# Designing a nanobody against archease

How can a binder grip a protein surface made of β-strands, where acidic and polar side chains surround a few greasy ones? Covering hydrocarbon is favorable, but any polar group stripped of water needs a new partner. This is the problem posed by a site on archease from Natronococcus sp. AD5. All structures and binding effects described here are computed predictions, not experimental measurements.

Target sequence: MSYTILDHPADVKFRTTGTTLEEAFANVVCAVANIVESENIIDQRDESSLQREIQIEAESREALLFDFLDQLILLQDLEDAVVSHAEDLTIVETENNTYTLLATIVIRPIPSGKAFLDVKAPTYSEMRIESNDEWILDAVLDI

Starting nanobody: DVQLVESGGGLVQPGGSLRLSCAASESLRSINMLAWYRQGPGEQRELVAVISLQGLAIYADSVKGRFTISRDNAKNMVYLLMSNLRPEDTAVYYCNRNNRDPWGQGTQVTVSS

The predicted pose of the binder on its target:
């Protein structure tokens, strides 16, 4: 026998909606926050929140969502913090279906000495961005 | 509530330049994103440019390279420097906190020979 069945960590799939693409993207931050909170014990009375700005340019809505999730994860790692929500978020579609996103993200520092679940990465697997009566964003995070 | 008052509009020839100003009633240091919008005759209001508290800016494709948004947090002012103006830039221009009610009266820009 030349193979082994490996355990694969559970992935988390989430869906956000919005009447605008911006609203649906803003709700992604809340979804990530809830995933981290549900996977860890977090002291909700941390002293302060901080604000950080993200700017992203991408060649499709799917690439924009992937890069946005990646930036949220990076922000958590760099700041030793968890995201909370987007305070402001704007998306502009530019020439050749290029998208630019500018957002202010509220983060809460993780207390010293606490271990929190790291979200490893976004994936393109099962990603879905559709607009019918409202915007729907589906994405999978590798945890 | 923060009040934002637009000024600096006027009549200008094609290829000309104009600087719009937006005065805020409160400190801009507490306001993350500020933007200029415009609404032409019979058109819906559209985003022109957005600027963050840290000075990051994005622009609608129609104005990229010709317009510059800036903010002076010490003076509680937001500006839109418009260069190489075209007749299609004719609109009422509004300063706003990321597309939120209420809206000011705006300032008219007319580009015509």
């Amino acid at each position: 026998m030349s193979y082994t069945i490996l355990d694969h960590p559970a992935d988390v799939k989430f869906r956000t909606t919005g009447t605008t693409l911006e609203e649906a993207f803003a709700n992604v931050v809340c979804a990530v926050a809830n995933i981290v909170e549900s996977e860890n014990i977090i002291d909700q009375r941390d002293e302060s929140s901080l604000q950080r700005e993200i700017q992203i340019e991408a060649e499709s809505r799917e690439a924009l969502l992937f890069d946005f999730l990646d930036q949220l994860i990076l922000l958590q790692d760099l700041e030793d913090a968890v995201v909370s929500h987007a305070e402001d978020l704007t998306i502009v579609e530019t020439e050749n279906n290029t998208y630019t996103l500018l957002a202010t993200i509220v983060i809460r520092p993780i207390p010293s000495g606490k271990a929190f679940l790291d979200v490893k990465a976004p994936t393109y697997s099962e990603m879905r961005i559709e607009s019918n009566d409202e915007w729907i964003l589906d994405a999978v995070l590798d945890i | 509530d923060v009040q934002l008052v637009e000024s600096g509009g006027g009549l200008v020839q094609p290829g000309g330049s104009l600087r719009l100003s937006c005065a805020a009633s409160e400190s801009l240091r507490s306001i993350n994103m500020l933007a200029w919008y415009r609404q032409g005759p019979g058109e819906q209001r559209e985003l022109v440019a957005v600027i963050s508290l840290q000075g990051l800016a994005i622009y609608a494709d129609s104005v990229k390279g010709r317009f510059t948004i800036s903010r002076d947090n010490a003076k509680n002012m937001v500006y839109l420097l418009m260069s190489n103006l075209r007749p299609e830039d004719t609109a009422v221009y509004y300063c706003n906190r990321n597309n939120r009610d209420p809206w000011g009266q705006g300032t008219q820009v007319t580009v015509s020979s």

Numbering is sequential along each chain, not by an antibody scheme. Every change is in the binder and is judged against the parent, the best design so far.

## S52N

What happens when CDR2's serine becomes asparagine? S52N is predicted to impair binding severely. In the parent, S52 hydrogen-bonds to target E53 and lies against target L102, but the variant has no reliable placement. The larger amide may not fit there.

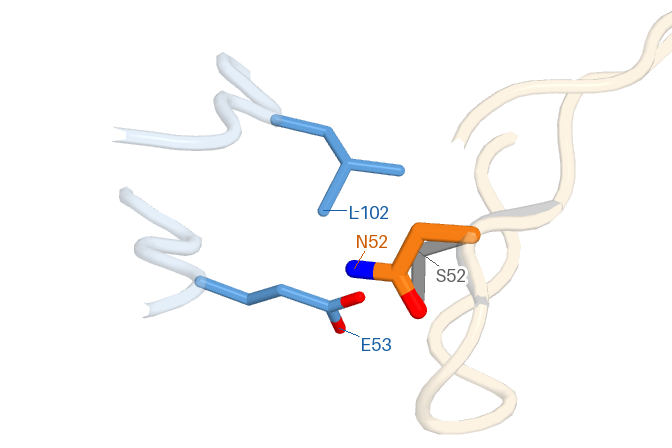
S52N overlaid on the parent's pose, with the old side chain gray, the new one orange, and target E53 and L102 blue. Dashes in these pictures mark polar contacts in a single prediction; the discussion ignores those that don't recur across predictions.

## M33Q/Q54E

How does an amide in CDR1 fare alongside an acid in CDR2? Predicted binding is stronger, and M33Q/Q54E becomes the parent. M33 only packed against target D88, L102 and A103. Q33 still touches D88 and L102, and adds hydrogen bonds to D88, T90 and the L102 backbone, while binder N98 loses its bond to T90. E54 keeps its backbone bond to target E53 despite their like charges. The new bonds plausibly help, but neither change is tested alone.

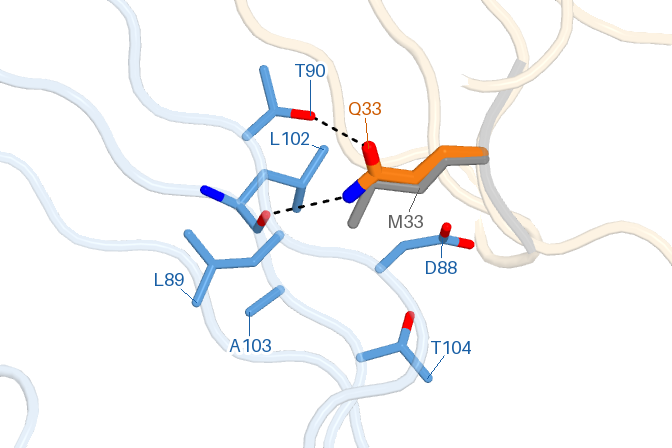
M33Q with target D88, T90 and L102.

## Q33R/E54L

What about arginine and leucine at those same positions? Q33R/E54L is expected to hurt badly. No dependable model of the complex emerges. Arginine might seem suited to target D88, yet may be too long to reproduce glutamine's bonds. Leucine removes the like charge beside target E53, and its own effect is unknown.

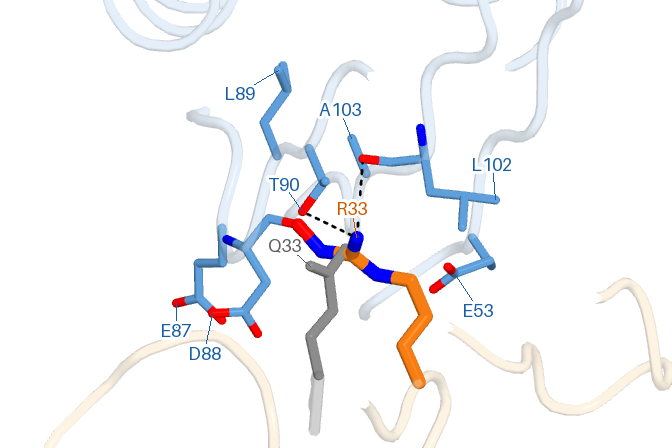
Q33R with target E87, D88, T90 and L102.

## N32P/N98Q

What comes of proline in CDR1 and a longer amide in CDR3? N32P/N98Q is predicted to improve binding, and both changes are carried forward. N32 touched target T104, whereas P32 also rests against E87 and D88. N98 hydrogen-bonded to target D88, whereas Q98 packs against it and bonds to T90 and the L89 backbone. Binder R97 also gains salt bridges to E87 and D88. Loop stiffening and extra reach could each contribute.

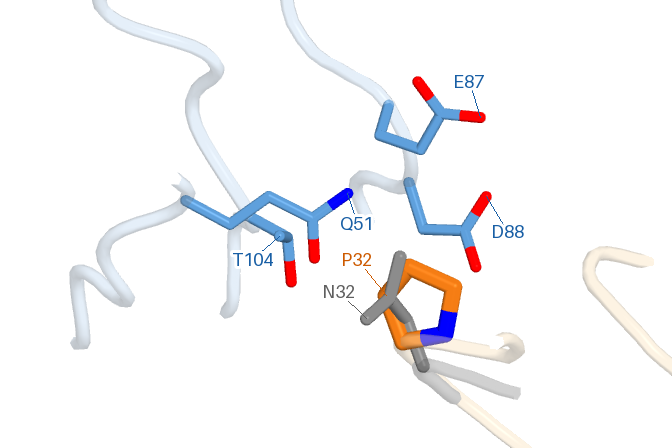
N32P with target E87, D88 and T104.

## S52P/R100L

Can nonpolar residues stand in for this serine and arginine? With S52P/R100L, predicted binding is far weaker. The complex cannot be modelled with confidence. Proline lacks the hydroxyl suited to target E53, and leucine cannot make R100's salt bridge to target D88. Either loss might be responsible.

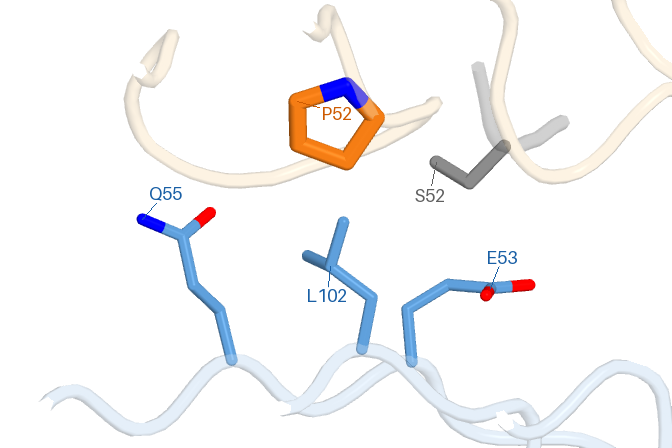
S52P with target E53, Q55 and L102.

## Q33L

How does leucine do at position 33? Q33L is predicted to impair binding sharply. Its position on the target becomes uncertain. Leucine cannot form Q33's side-chain hydrogen bonds to target T90 and the neighboring backbone. Since nonpolar methionine served in the starting design, leucine's branched shape may matter too.

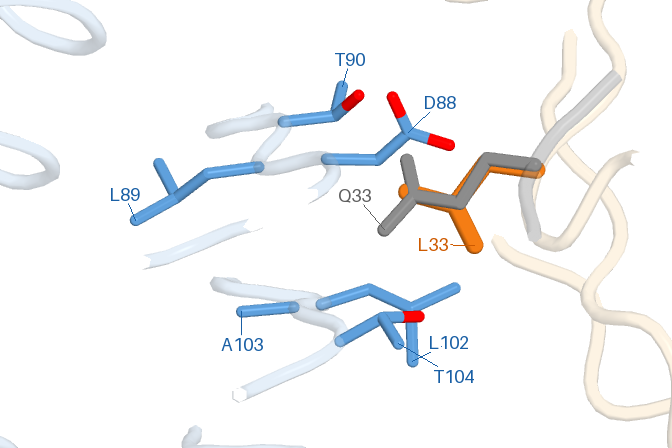
Q33L with target D88, T90 and L102.

## L56F

What does an aromatic ring do in CDR2? L56F leaves predicted binding about the same, so the parent stays. Phenylalanine lies against target Q55 and L102, as leucine does. Binder V50 loses its packing and binder L53 its backbone bond to target E53, so the added bulk seems to be accommodated without benefit.

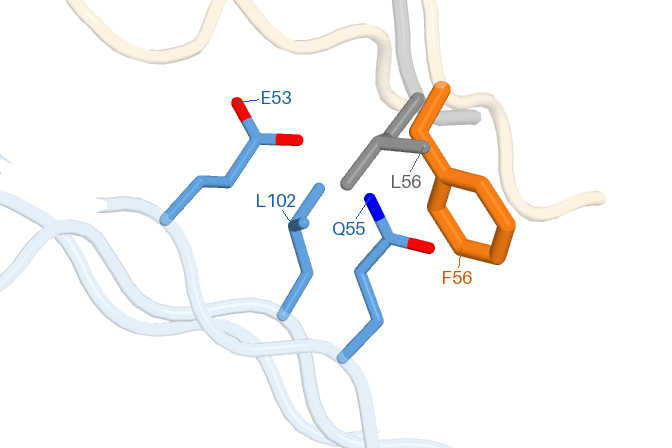
L56F with target E53, Q55 and L102.

## P32R/I58V

What follows from adding a positive charge and trimming an isoleucine? P32R/I58V is expected to hurt considerably. R32 hydrogen-bonds to target Q51 and pairs with E87, but binder R97 loses its own bridge to E87, and binder Q33 its backbone bond to D88. V58 retains target V92 and T100, and touches L102 instead of T90. The new salt bridge may merely displace an existing one.

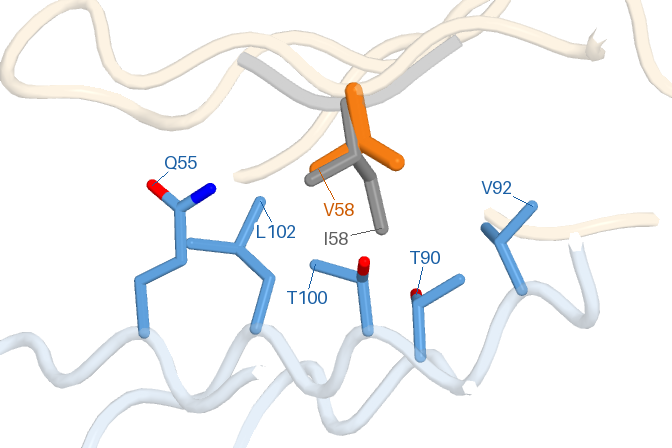
I58V with target T90, V92, T100 and L102.

## E54D/R97V

What if the CDR2 acid is shortened and a CDR3 arginine becomes valine? Predicted binding for E54D/R97V is much weaker. No trustworthy arrangement is found. Valine cannot make R97's salt bridges to target E87 and D88, a likely cost, though aspartate could also disturb the backbone bond to target E53.

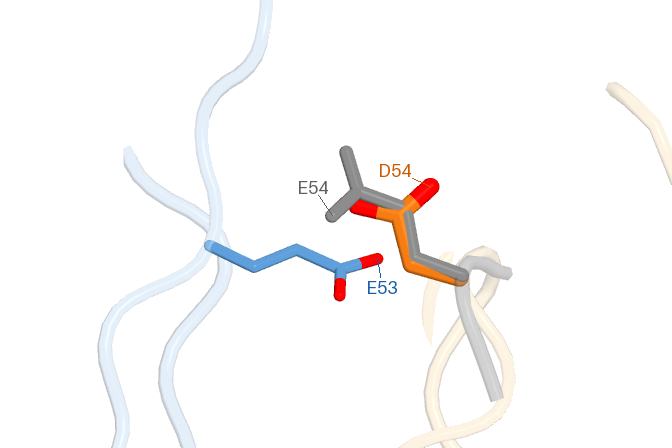
E54D overlaid on the parent's pose, beside target E53.

## Q98L

Can leucine take over from glutamine in CDR3? Q98L is predicted to impair binding greatly. The variant lacks a convincing pose. Leucine is similar in size but cannot hydrogen-bond to target T90 or the L89 backbone, which suggests that this spot needs a polar tip.

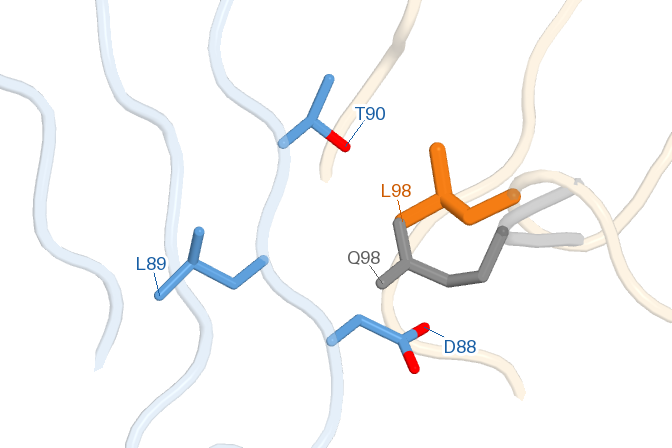
Q98L overlaid on the parent's pose, with target D88, L89 and T90.

## A57T

What does threonine bring to position 57? A57T is expected to help, and becomes the parent. The backbone bond to target Q55 persists, no contact is added, and binder V50 loses its packing against T90 and L102. The contacts do not explain the gain, though threonine's preference for strands might steady this segment.

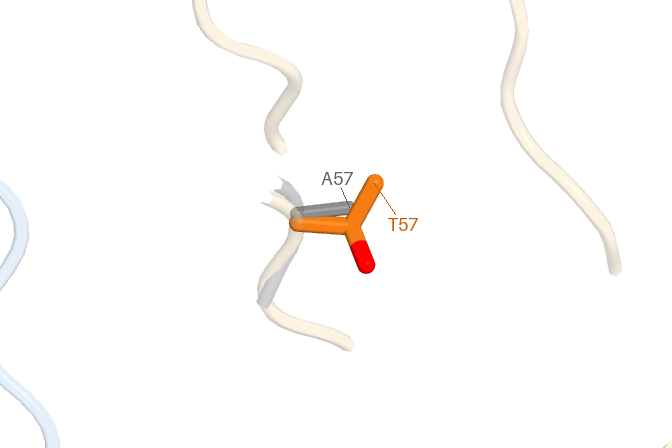
A57T, with no target residue close enough to be drawn.

## P32H/Y59W

How do histidine in CDR1 and tryptophan in CDR2 fare? Predicted binding is far weaker with P32H/Y59W. H32 gains a hydrogen bond to target Q51 but gives up proline's contact with D88, and binder R97 loses its bridges to E87 and D88. Like tyrosine, W59 only grazes target V92. Disruption around the acidic pair is a plausible cause.

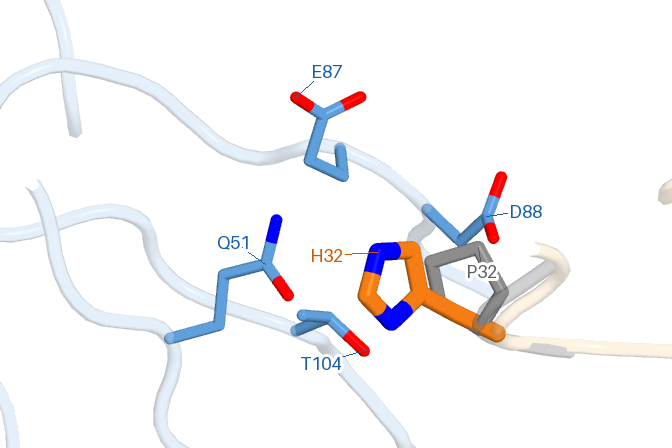
P32H with target Q51, E87, D88 and T104.

## T57A/Q98K

What if alanine returns while lysine enters CDR3? T57A/Q98K is expected to hurt severely. The binder has no credible placement. An earlier parent bound in the model with A57, which points to lysine. Although target D88 is nearby, lysine's charged tip probably cannot replace the amide's bonds to L89 and T90.

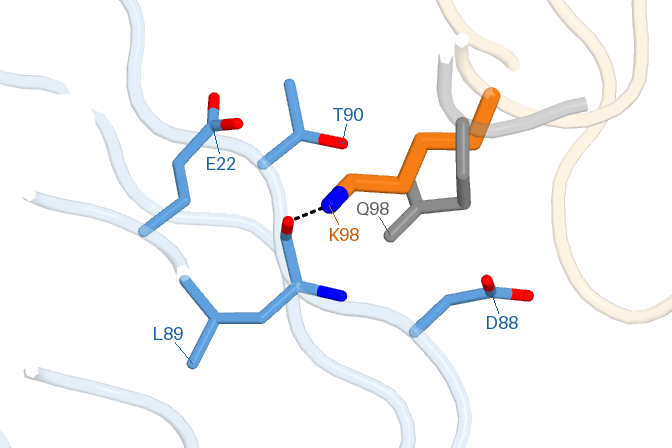
Q98K with target D88, L89 and T90.

## P32T/I58E

What do threonine at 32 and glutamate at 58 do together? P32T/I58E is predicted to impair binding heavily. The modelled complex is unreliable. I58 covers target V92, T100 and L102, a largely nonpolar patch where burying a charge should be costly. Losing proline's fit against target E87, D88 and T104 may also contribute.

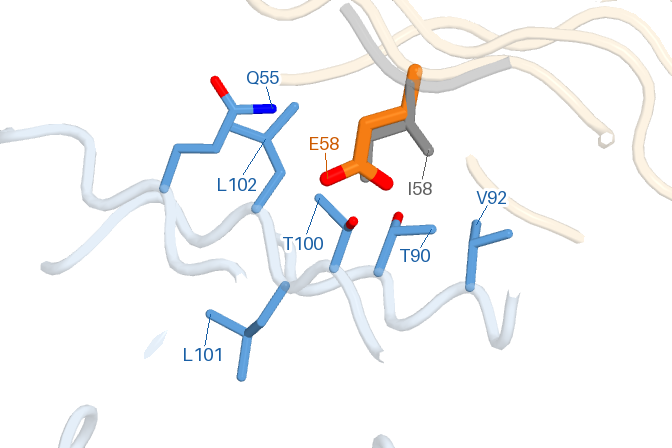
I58E overlaid on the parent's pose, with target V92, T100 and L102.

## L56I/Y59R

How does a leucine isomer fare with arginine nearby? L56I/Y59R makes predicted binding weaker. I56 still touches target Q55 and L102, and R59, like tyrosine, only brushes V92. However, binder T57 loses its backbone bond to Q55, suggesting that one or both changes shift this stretch of CDR2.

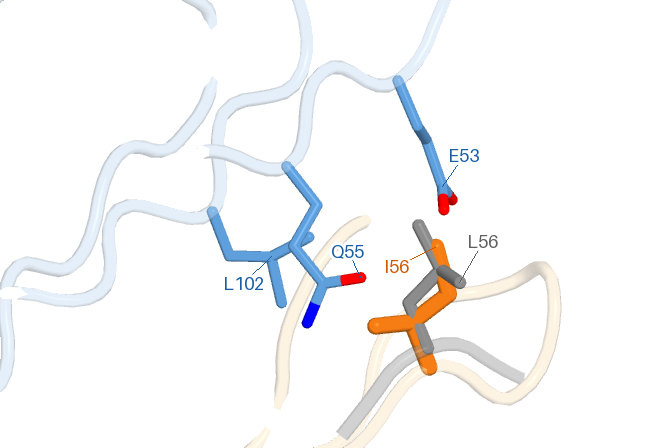
L56I with target E53, Q55 and L102.

## Q33F/I58E

What happens when phenylalanine at 33 accompanies glutamate at 58? Predicted binding falls steeply for Q33F/I58E. No pose can be trusted. The ring cannot supply glutamine's side-chain bonds around target D88 and T90, while glutamate again brings charge toward target V92 and L102. Their separate effects remain unknown.

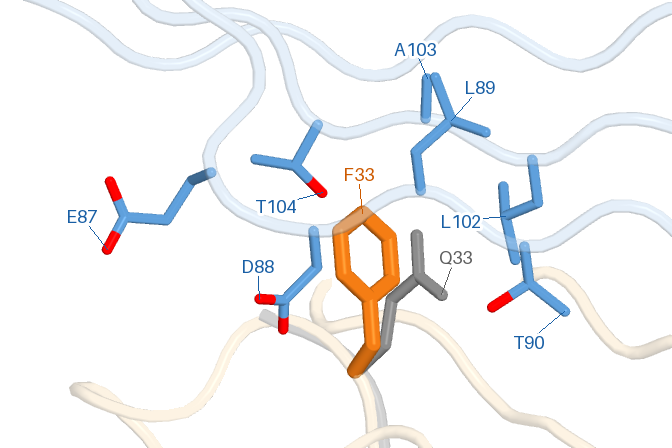
Q33F overlaid on the parent's pose, with target D88, T90 and L102.

## S52Y/L56S

Can CDR2 take a larger residue at 52 and a smaller one at 56? S52Y/L56S is expected to hurt greatly. How the variant would sit is unresolved. Tyrosine may crowd the space beside target E53, while serine offers little of leucine's cover for target Q55 and L102.

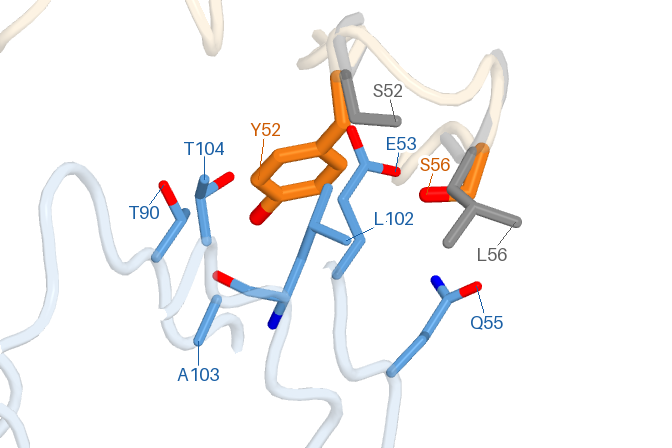
S52Y/L56S overlaid on the parent's pose, with target E53, Q55 and L102.

## Q33N/L56I

What about a shorter amide at 33, paired with isoleucine at 56? With Q33N/L56I, predicted binding is much weaker. No reliable complex results. I56 allowed a pose earlier, so suspicion falls on asparagine, which may be too short to span target D88, T90 and L102.

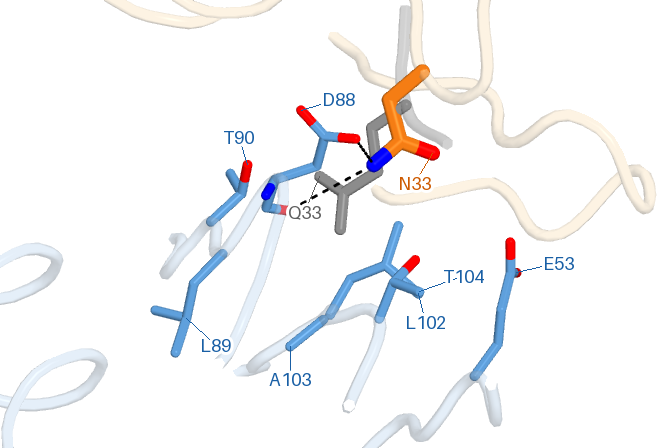
Q33N with target D88, T90 and L102.

## The resulting design

The best design carries N32P/M33Q/Q54E/A57T/N98Q. Its predicted binding is far stronger than the starting nanobody's, and its interface is modelled with confidence.

Final sequence: DVQLVESGGGLVQPGGSLRLSCAASESLRSIPQLAWYRQGPGEQRELVAVISLEGLTIYADSVKGRFTISRDNAKNMVYLLMSNLRPEDTAVYYCNRQNRDPWGQGTQVTVSS

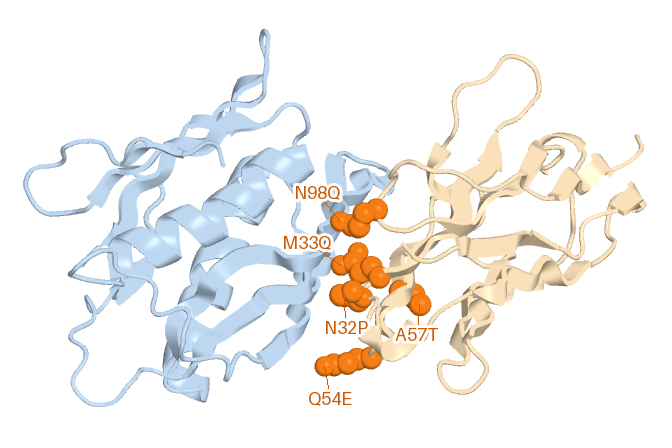
The whole complex, with the target pale blue, the binder pale orange, and side chains that differ from the start as orange spheres.

## What this target wants

The predictions favor neutral amides with enough reach at binder positions 33 and 98, where glutamines bond to target T90 and the nearby backbone. Leucine at either position is strongly disfavored. Beside them, the preferred arrangement has compact P32 against target E87 and D88, with R97 and R100 supplying salt bridges to this acidic patch.

In CDR2, the models favor a small serine at 52 beside target E53, and backbone bonds from binder positions 53, 54 and 57 to target E53 and Q55. Threonine is preferred to alanine at 57. Hydrophobic residues at 56 and 58 cover the area around target L102 and V92, with no predicted benefit from enlarging L56 to phenylalanine.

The predictions argue against enlarging S52 and, less certainly because these changes came in pairs, against charge at 58, replacing P32 or removing the CDR3 arginines. Despite the target's acidity, no variant that adds a positive charge is predicted to bind more strongly.